Sequence changes in a minibinder against a C-type lectin domain-containing protein

The target is a C-type lectin domain-containing protein from Atherinomorphae.

Target sequence: MYTSIYIKNVFLHVFLLLQTLFLLTTDKSFQQGWVYFGSSLYFISSTKLPWLQSRDDCQQRGADLVIINSKEEQNFMGKFHRLTWIGLTHKAETMKWNWVDGTLLTESYWGQGEPNGHTTRNITCVEIRFFQQENSWNDIRCYEQNFWICEKNAL

Starting binder sequence: DEERRELLLMRYVYALMAAADLFDAGEELLRMEEEGDGEEDEDDRRERERLERKFEAAYEFVKAMHDGPRDMEELERLYREYQRAMR

The predicted pose of the binder on its target:
């Protein structure tokens, strides 16, 4: 037997869910394929490009390749179920991993045995490869073709 | 893009239809509670249980439309399950 308190709480929740759905139908960013998570909007490509061209596409959309700042964000990336570029590269001149905003890598989610030293020339790039697990990153040559994820602030 | 917008619109339309069913069942359940004298015969119990099943089915369906089916095929499957529950 349902109590009147439960029934009224469900009414309020359904009203909120309907309002959320309606706002999404009018939201230009969502209609253009952006997905909200936390304080950011994310775009996953439907085609594949090399890392630099993928970054150029993000920048033309007013964004950049995704920077992963938390475990929650990393787990969200895996839900796209695709090999995707992220905004992380190895700079040969510094021997360090840098995000596209210039900051150094701190918290990382490398796959088992990664990075395995595929730095053969100037720069290597990072992909989400093992997307069924949290530790999913792989280093590969930047001219390989992958899907990619753009990020911009929602606010 | 067009497929994504169509899916989103259909999610909203189906959620509205289910919300109407949910509010109807819920309002009747509230009315039955207010008018009840503490004794419920078998016909009243059967009707209340039917309304509770409809209320819960509509609520689960609205939540499913909010969570988002991946494509129109999944949306149609969920809708058919919902329609069966509302009989």
């Amino acid at each position: 037997m349902y109590t009147s308190i439960y029934i009224k709480n469900v009414f309020l929740h359904v009203f909120l869910l309907l309002q959320t759905l309606f706002l999404l139908t009018t939201d230009k960013s969502f209609q253009q394929g952006w997905v909200y998570f936390g304080s950011s909007l994310y775009f996953i490509s439907s085609t594949k490009l090399p890392w630099l061209q993928s970054r150029d596409d993000c920048q033309q959309r007013g964004a950049d390749l995704v920077i992963i700042n938390s475990k929650e964000e990393q787990n969200f990336m895996g839900k796209f179920h695709r090999l995707t570029w992220i905004g992380l590269t190895h700079k040969a001149e510094t021997m360090k991993w840098n995000w596209v905003d210039g900051t150094l890598l701190t918290e990382s989610y490398w796959g088992q045995g990664e990075p395995n030293g595929h730095t053969t020339r100037n720069i290597t790039c990072v992909e989400i490869r093992f997307f069924q697990q949290e530790n999913s990153w792989n280093d590969i040559r930047c001219y390989e073709q992958n899907f990619w994820i753009c990020e911009k602030n929602a606010l | 893009d067009e497929e994504r917008r169509e899916l989103l619109l259909m999610r909203y339309v189906y959620a509205l239809m289910a919300a109407a069913d949910l509010f109807d069942a819920g309002e009747e359940l509230l009315r039955m509670e207010e008018e009840g004298d503490g004794e419920e015969d078998e016909d009243d119990r059967r009707e209340r249980e039917r309304l509770e099943r409809k209320f819960e089915a509509a609520y689960e369906f609205v939540k499913a439309m909010h969570d988002g089916p991946r494509d129109m095929e999944e949306l149609e499957r969920l809708y058919r399950e919902y329609q069966r529950a509302m009989r």

All structures and effects on binding described here come from computational prediction, not from laboratory measurement.

As far as binding the target goes, the first candidate, L9Q/L16R, is predicted to be highly beneficial. In the binder's first helix, Leu9 has no stable partner, whereas Gln9 lies against target Phe30, Val35 and Tyr36 and hydrogen bonds to the Tyr36 backbone. Binder Arg16 trades leucine's contact with target Leu18 for a hydrogen bond to the target Gly33 backbone. These polar anchors plausibly fix the helix in place, although their separate contributions are unknown. This candidate becomes the current lead.

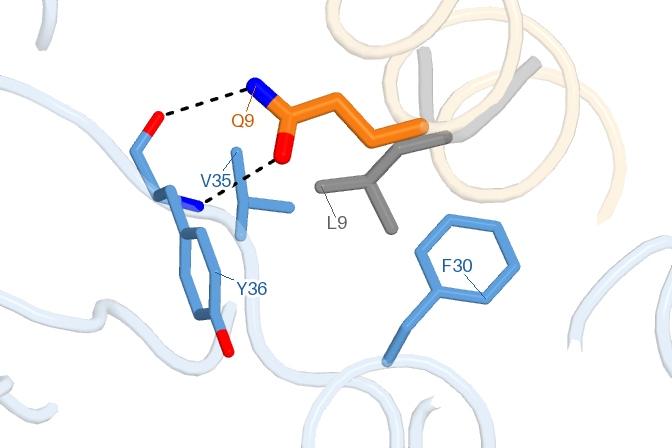
L9Q beside target Phe30, Val35 and Tyr36 (blue), with the old binder overlaid on the new pose, the old side chain gray and the new one orange. Only one of the repeated predictions is pictured each time, with dashes for its possible hydrogen bonds; the description keeps to bonds found in a majority of the models.

For E56F, in the second helix, the predicted verdict is neutral. Binder Glu56 hydrogen bonds to target Tyr2, which phenylalanine only grazes. That bond appears dispensable, and the current lead is kept.

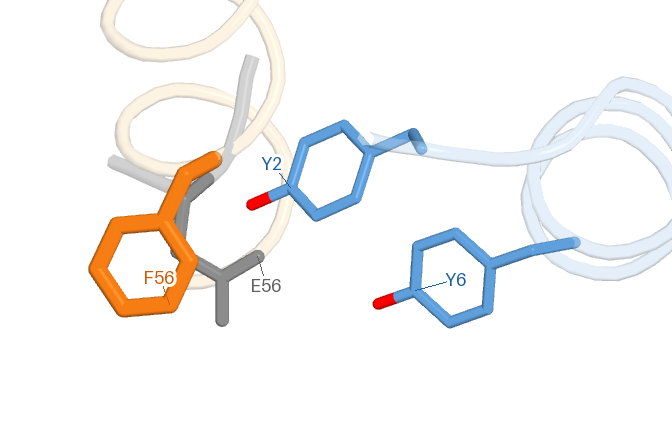
E56F beside target Tyr2 and Tyr6.

Following Y14F, in the first helix, predicted binding is reduced. Both rings rest against target Phe80, but only tyrosine has the hydroxyl that bonds to the target Lys79 backbone. Losing this bond is the likely cost, and the binder retains Tyr14.

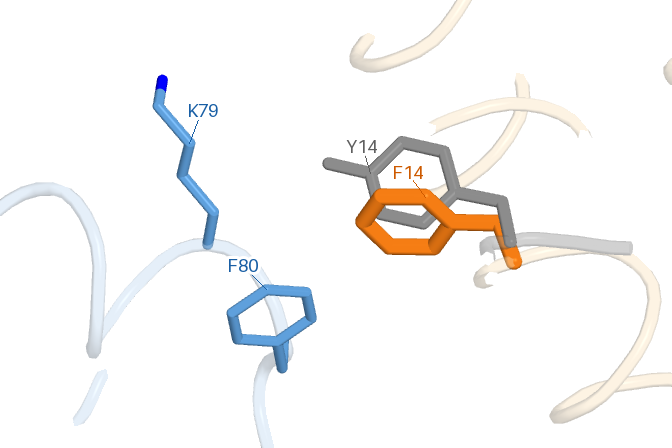
Y14F with target Lys79 and Phe80.

If we introduce Y14Q/A20L/F55Y/K63R, we expect much looser binding. In the current lead, Tyr14 engages target Lys79 and Phe80, and Phe55 sits among target Tyr2, Tyr6, Ile7, Val10 and Phe11, while binder Ala20 and Lys63 are peripheral. The candidate cannot be placed reliably on the target, so its contacts offer no explanation, and it is discarded.

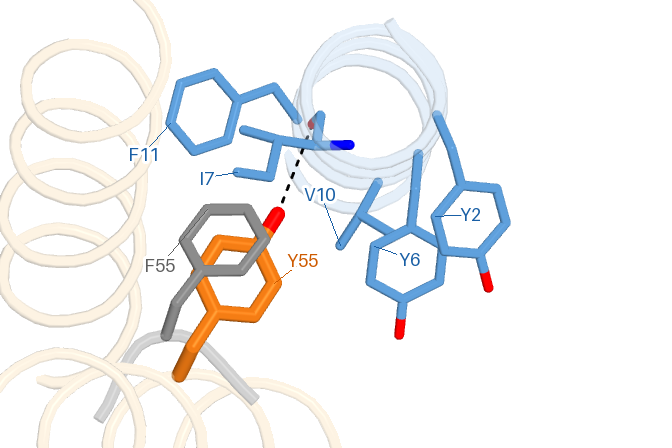
F55Y with target Tyr2, Tyr6, Ile7, Val10 and Phe11.

When E52V is modeled, the stability of the complex is essentially unaffected. This second-helix position stays against target Tyr2 but loses the bond to its backbone and the contact with target Met1. New hydrogen bonds elsewhere, including one from binder Glu33 to target Ser4, may compensate. The current lead stands.

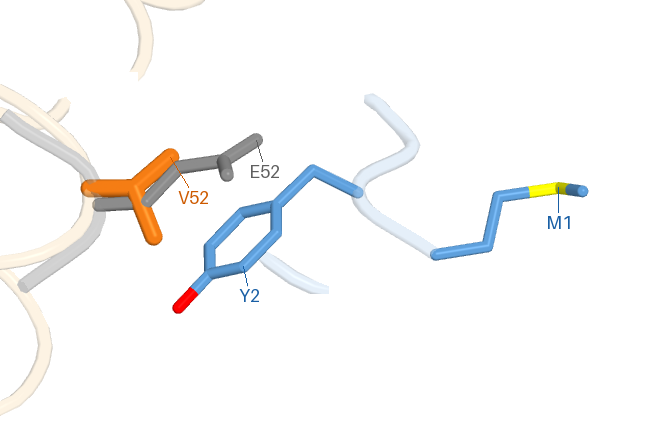
E52V near target Met1 and Tyr2.

For target binding, A15G/L29E/L30K/E52N is predicted to be detrimental. Binder Leu30 nestles among target Ser4, Ile7, Lys8 and Phe11, whereas Lys30 only brushes Ile7. Binder Glu29 brings a charge against that same isoleucine, Asn52 lacks the bond to target Tyr2, and Gly15 remains marginal. Poorer hydrophobic packing and a more flexible helix may both contribute, and none of the mutations is kept.

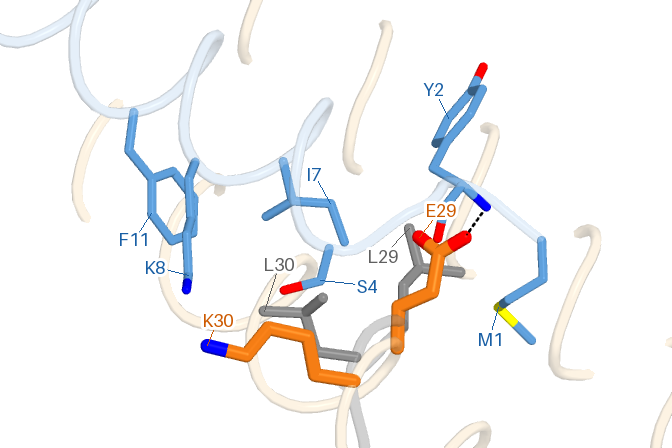
L30K and L29E with target Tyr2, Ser4, Ile7, Lys8 and Phe11.

The computed verdict on R11L, in the first helix, is neutral. Leucine settles against target Leu21, which arginine scarcely reaches, but binder Leu8 loses target Leu24. The changes may cancel, and the current lead is unchanged.

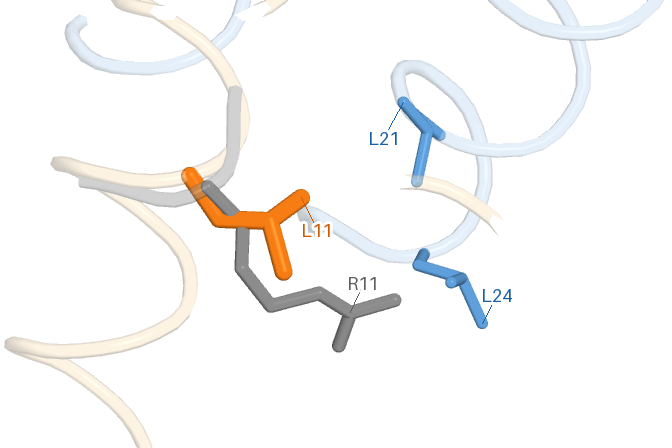
R11L beside target Leu21 and Leu24.

Following R16H/L30S/E33Q/Q83V, modeled binding is reduced. Binder His16 lacks arginine's bond to target Gly33, and the small, polar Ser30 gives up most of leucine's packing. Binder Gln33 gains a bond to the target Tyr2 backbone, while Val83, in the third helix, preserves contact with target His81. The losses seem to dominate, and the candidate is dropped.

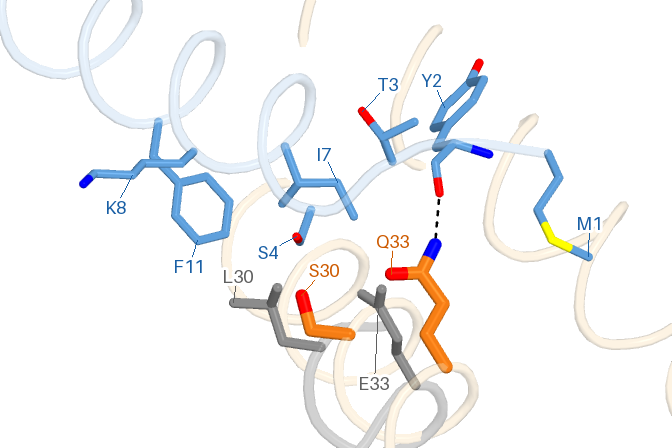
L30S and E33Q with target Tyr2, Ser4, Ile7, Lys8 and Phe11.

If we introduce E33Q alone, predicted binding holds steady, and the current lead stays. Binder Glu33 skims target Thr3 and Ser4, and glutamine again bonds to the target Tyr2 backbone, without evident benefit. The preceding decline therefore probably arises from the other mutations.

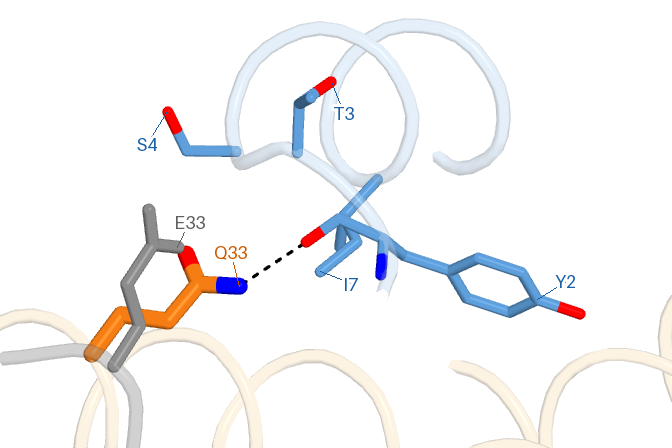
E33Q near target Tyr2, Thr3, Ser4 and Ile7.

When M17L is modeled, the complex is stabilized. At this first-helix position both side chains contact target Ile44 and Arg82, but leucine exchanges target Phe80 for Ser46, and its backbone hydrogen bonds to Arg82. A branched, less flexible side chain may fit this site better. The candidate becomes the current lead.

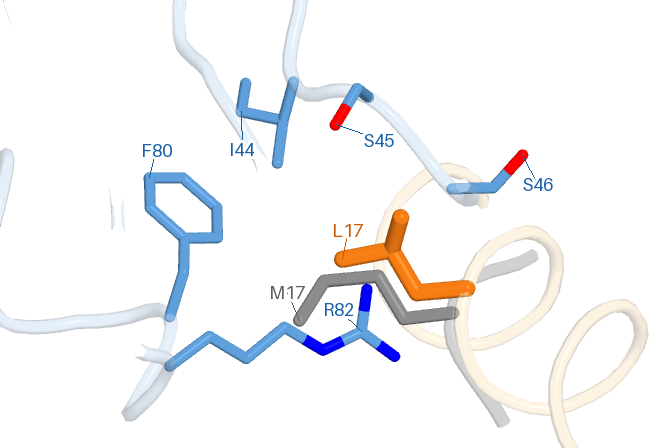
M17L among target Ile44, Ser46, Phe80 and Arg82.

As far as predicted binding goes, Y12I/M72L/L75A/R80A is beneficial. Binder Ile12 keeps tyrosine's contacts with target Phe22 and Phe30 but releases Leu21. In the binder's third helix, positions 72 and 75 have no lasting target contact before or after, and Ala80 largely withdraws from target His81. Meanwhile, binder Arg5 gains target Phe30, and binder Arg16 engages target Gly33 and Phe43. The first helix may thus sit better, though no single mutation can be credited. All four enter the current lead.

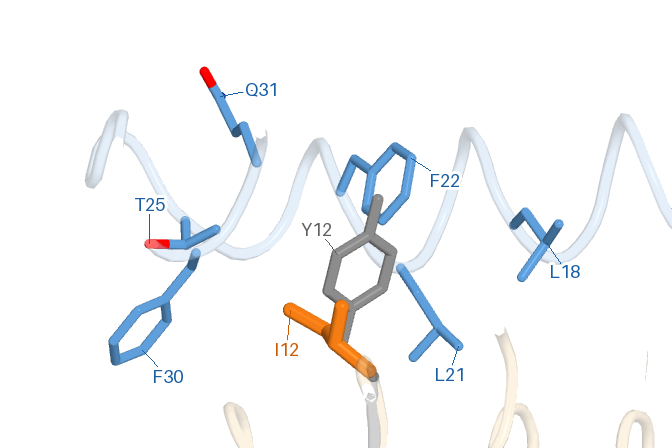
Y12I with target Leu21, Phe22 and Phe30.

For R5Y/F55V, the predicted verdict is neutral. Binder Tyr5 replaces a salt bridge to target Asp27 with a hydrogen bond, keeps target Phe30 and adds Tyr36. The smaller binder Val55 retains target Tyr2 but loses Ile7, Val10 and Phe11. A gain may offset a loss, or both may matter little, and neither mutation is adopted.

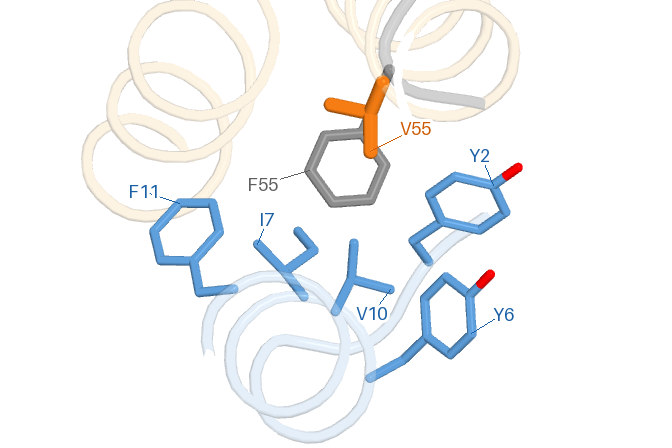
F55V with target Tyr2, Ile7, Val10 and Phe11.

Following R16P/Q83E, predicted binding is sharply reduced. Binder Arg16 bonds to the backbones of target Gly33 and Ile44 and leans on Phe43, whereas proline touches target Leu18 and Phe22. Proline cannot donate these bonds and may distort the helix. Binder Glu83 adds a salt bridge to target Arg82, which does not rescue the candidate, so the current lead stands.

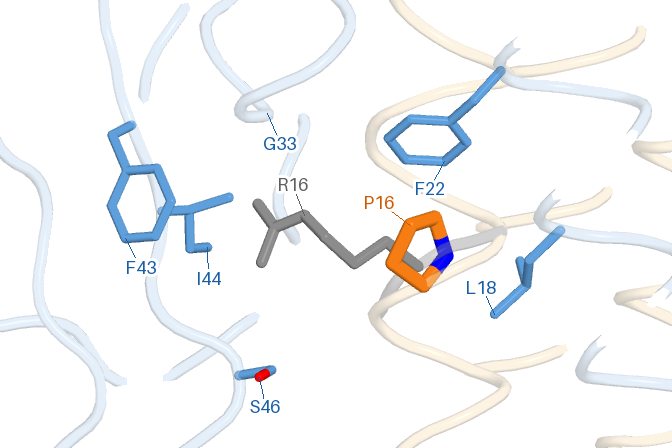
R16P with target Leu18, Phe22, Gly33, Phe43 and Ile44.

If we introduce R5P/Q9Y/E52K/H66F, we expect looser binding. Binder Pro5 abandons target Asp27 and Phe30, and binder Tyr9 bonds to Asp27 instead of the target Tyr36 backbone. Binder Lys52 and Phe66 lose hydrogen bonds to target Tyr2 and Thr20, respectively, although Phe66 packs more widely. The lost polar anchors may explain the result, and the candidate is set aside.

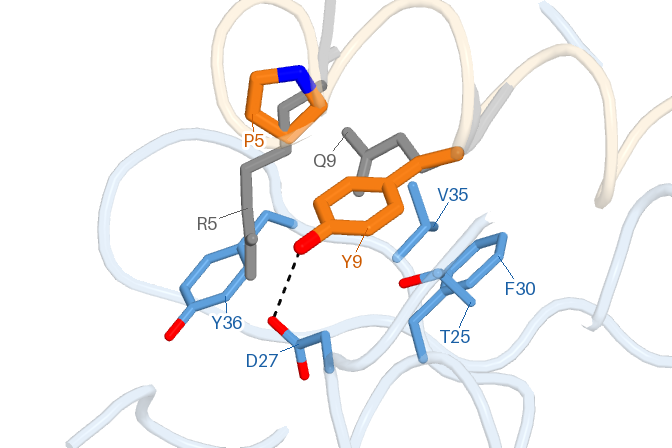
Q9Y and R5P near target Asp27, Phe30, Val35 and Tyr36.

When I12F/G26N/E33D/H66R is modeled, the complex is destabilized. Binder Phe12 and Asn26 add packing against target Leu21 and Phe11, respectively, but binder Asp33 makes no lasting contact and Arg66 lacks the bond to target Thr20. Binder Arg5 and Arg16 also lose target Phe30 and Gly33, suggesting that added bulk shifts the first helix. The current lead is retained.

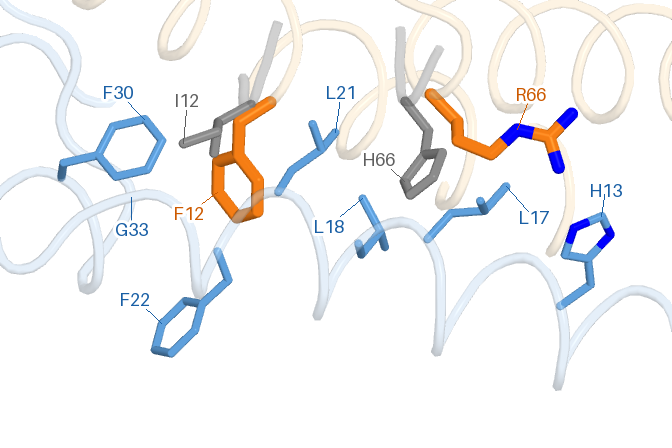
I12F and H66R with target Leu17, Leu21, Phe22 and Phe30.

For target binding, Y14A/L17Y is predicted to be strongly detrimental. Binder Ala14 reaches neither target Lys79 nor Phe80, while binder Tyr17 keeps leucine's partners and adds target Phe147. Given Y14F, removing Tyr14 is a likely cause, although crowding at position 17 may contribute. The pair is rejected.

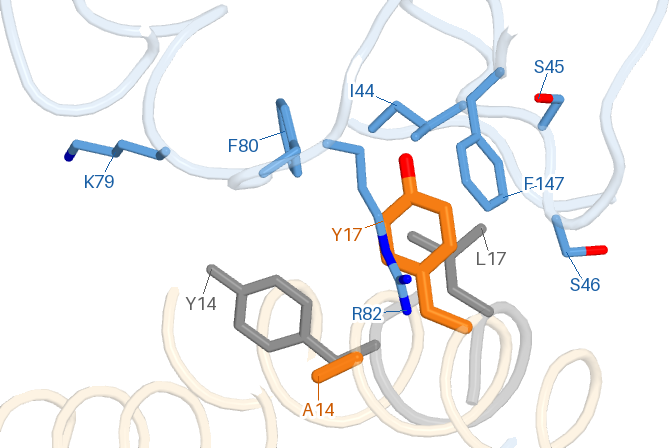
L17Y and Y14A with target Ile44, Lys79, Phe80, Arg82 and Phe147.

The computed verdict on L29M is neutral. Methionine keeps target Ile7 and extends to Tyr2, while binder Glu52 loses its bond to that tyrosine's backbone. Either hydrophobic side chain seems adequate, and the binder keeps Leu29.

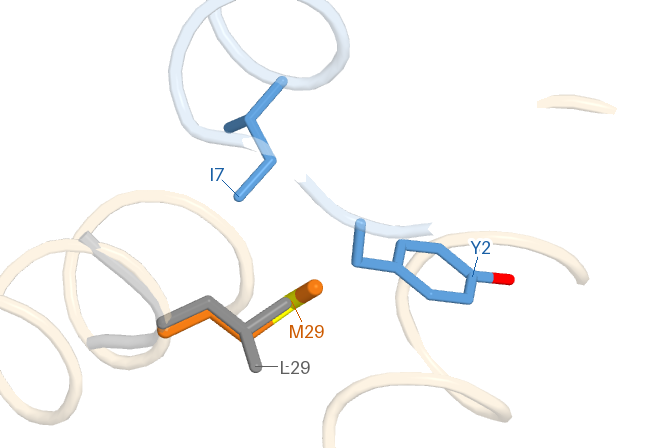
L29M beside target Tyr2 and Ile7.

Following H66M, in the second helix, predicted binding is essentially unaltered. Histidine touches target Leu17 and bonds to Thr20, whereas methionine lies against both and reaches target Leu21. Nonpolar contact appears to substitute for the bond, and the mutation is not adopted.

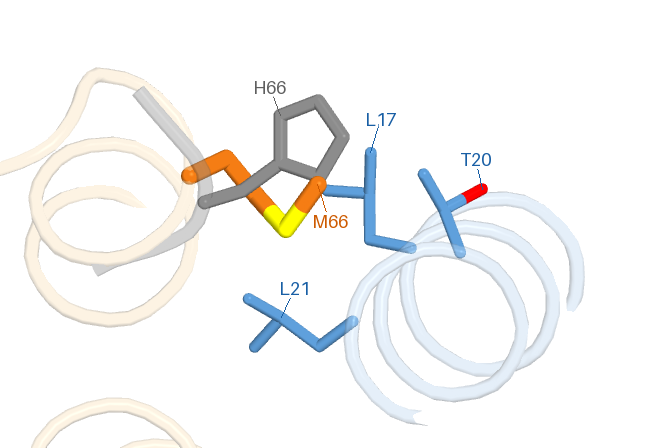
H66M beside target Leu17, Thr20 and Leu21.

The best design overall carries L9Q/Y12I/L16R/M17L/M72L/L75A/R80A. Its interface is modeled with confidence, and it is predicted to bind far better than the starting design.

Final binder sequence: DEERRELLQMRIVYARLAAADLFDAGEELLRMEEEGDGEEDEDDRRERERLERKFEAAYEFVKAMHDGPRDLEEAERLYAEYQRAMR

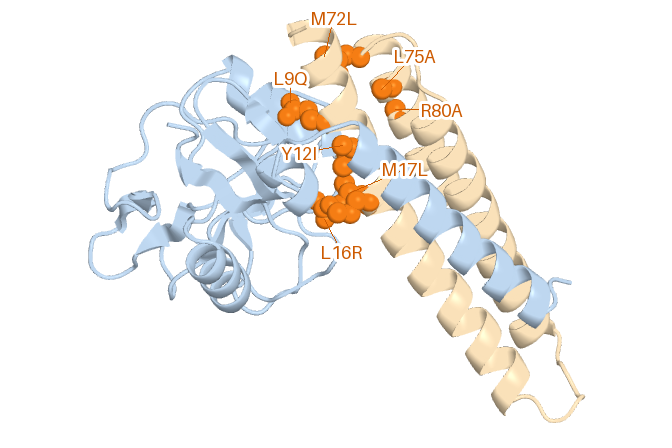
The final complex, with the target pale blue, the binder pale orange and side chains that differ from the start as orange spheres.

The predictions favor a first helix that combines hydrophobic packing with hydrogen bonds to the target backbone. The clearest evidence, from single mutations, supports tyrosine at binder position 14, facing target Lys79 and Phe80, and leucine at binder position 17, facing target Ile44, Ser46 and Arg82. Grouped mutations support binder Gln9 and Arg16 as backbone anchors, Ile12 against target Phe22 and Phe30, and a hydrophobic binder Leu30 against target Ile7 and Phe11.

Binder positions 11, 29, 33, 52, 56 and 66 tolerate the single substitutions tried, so an added contact does not necessarily improve predicted binding. The predictions disfavor removing the hydroxyl or ring of binder Tyr14. With less certainty, because these mutations occur in groups, they also disfavor polar residues at position 30, replacement of Arg16, and proline in the first helix.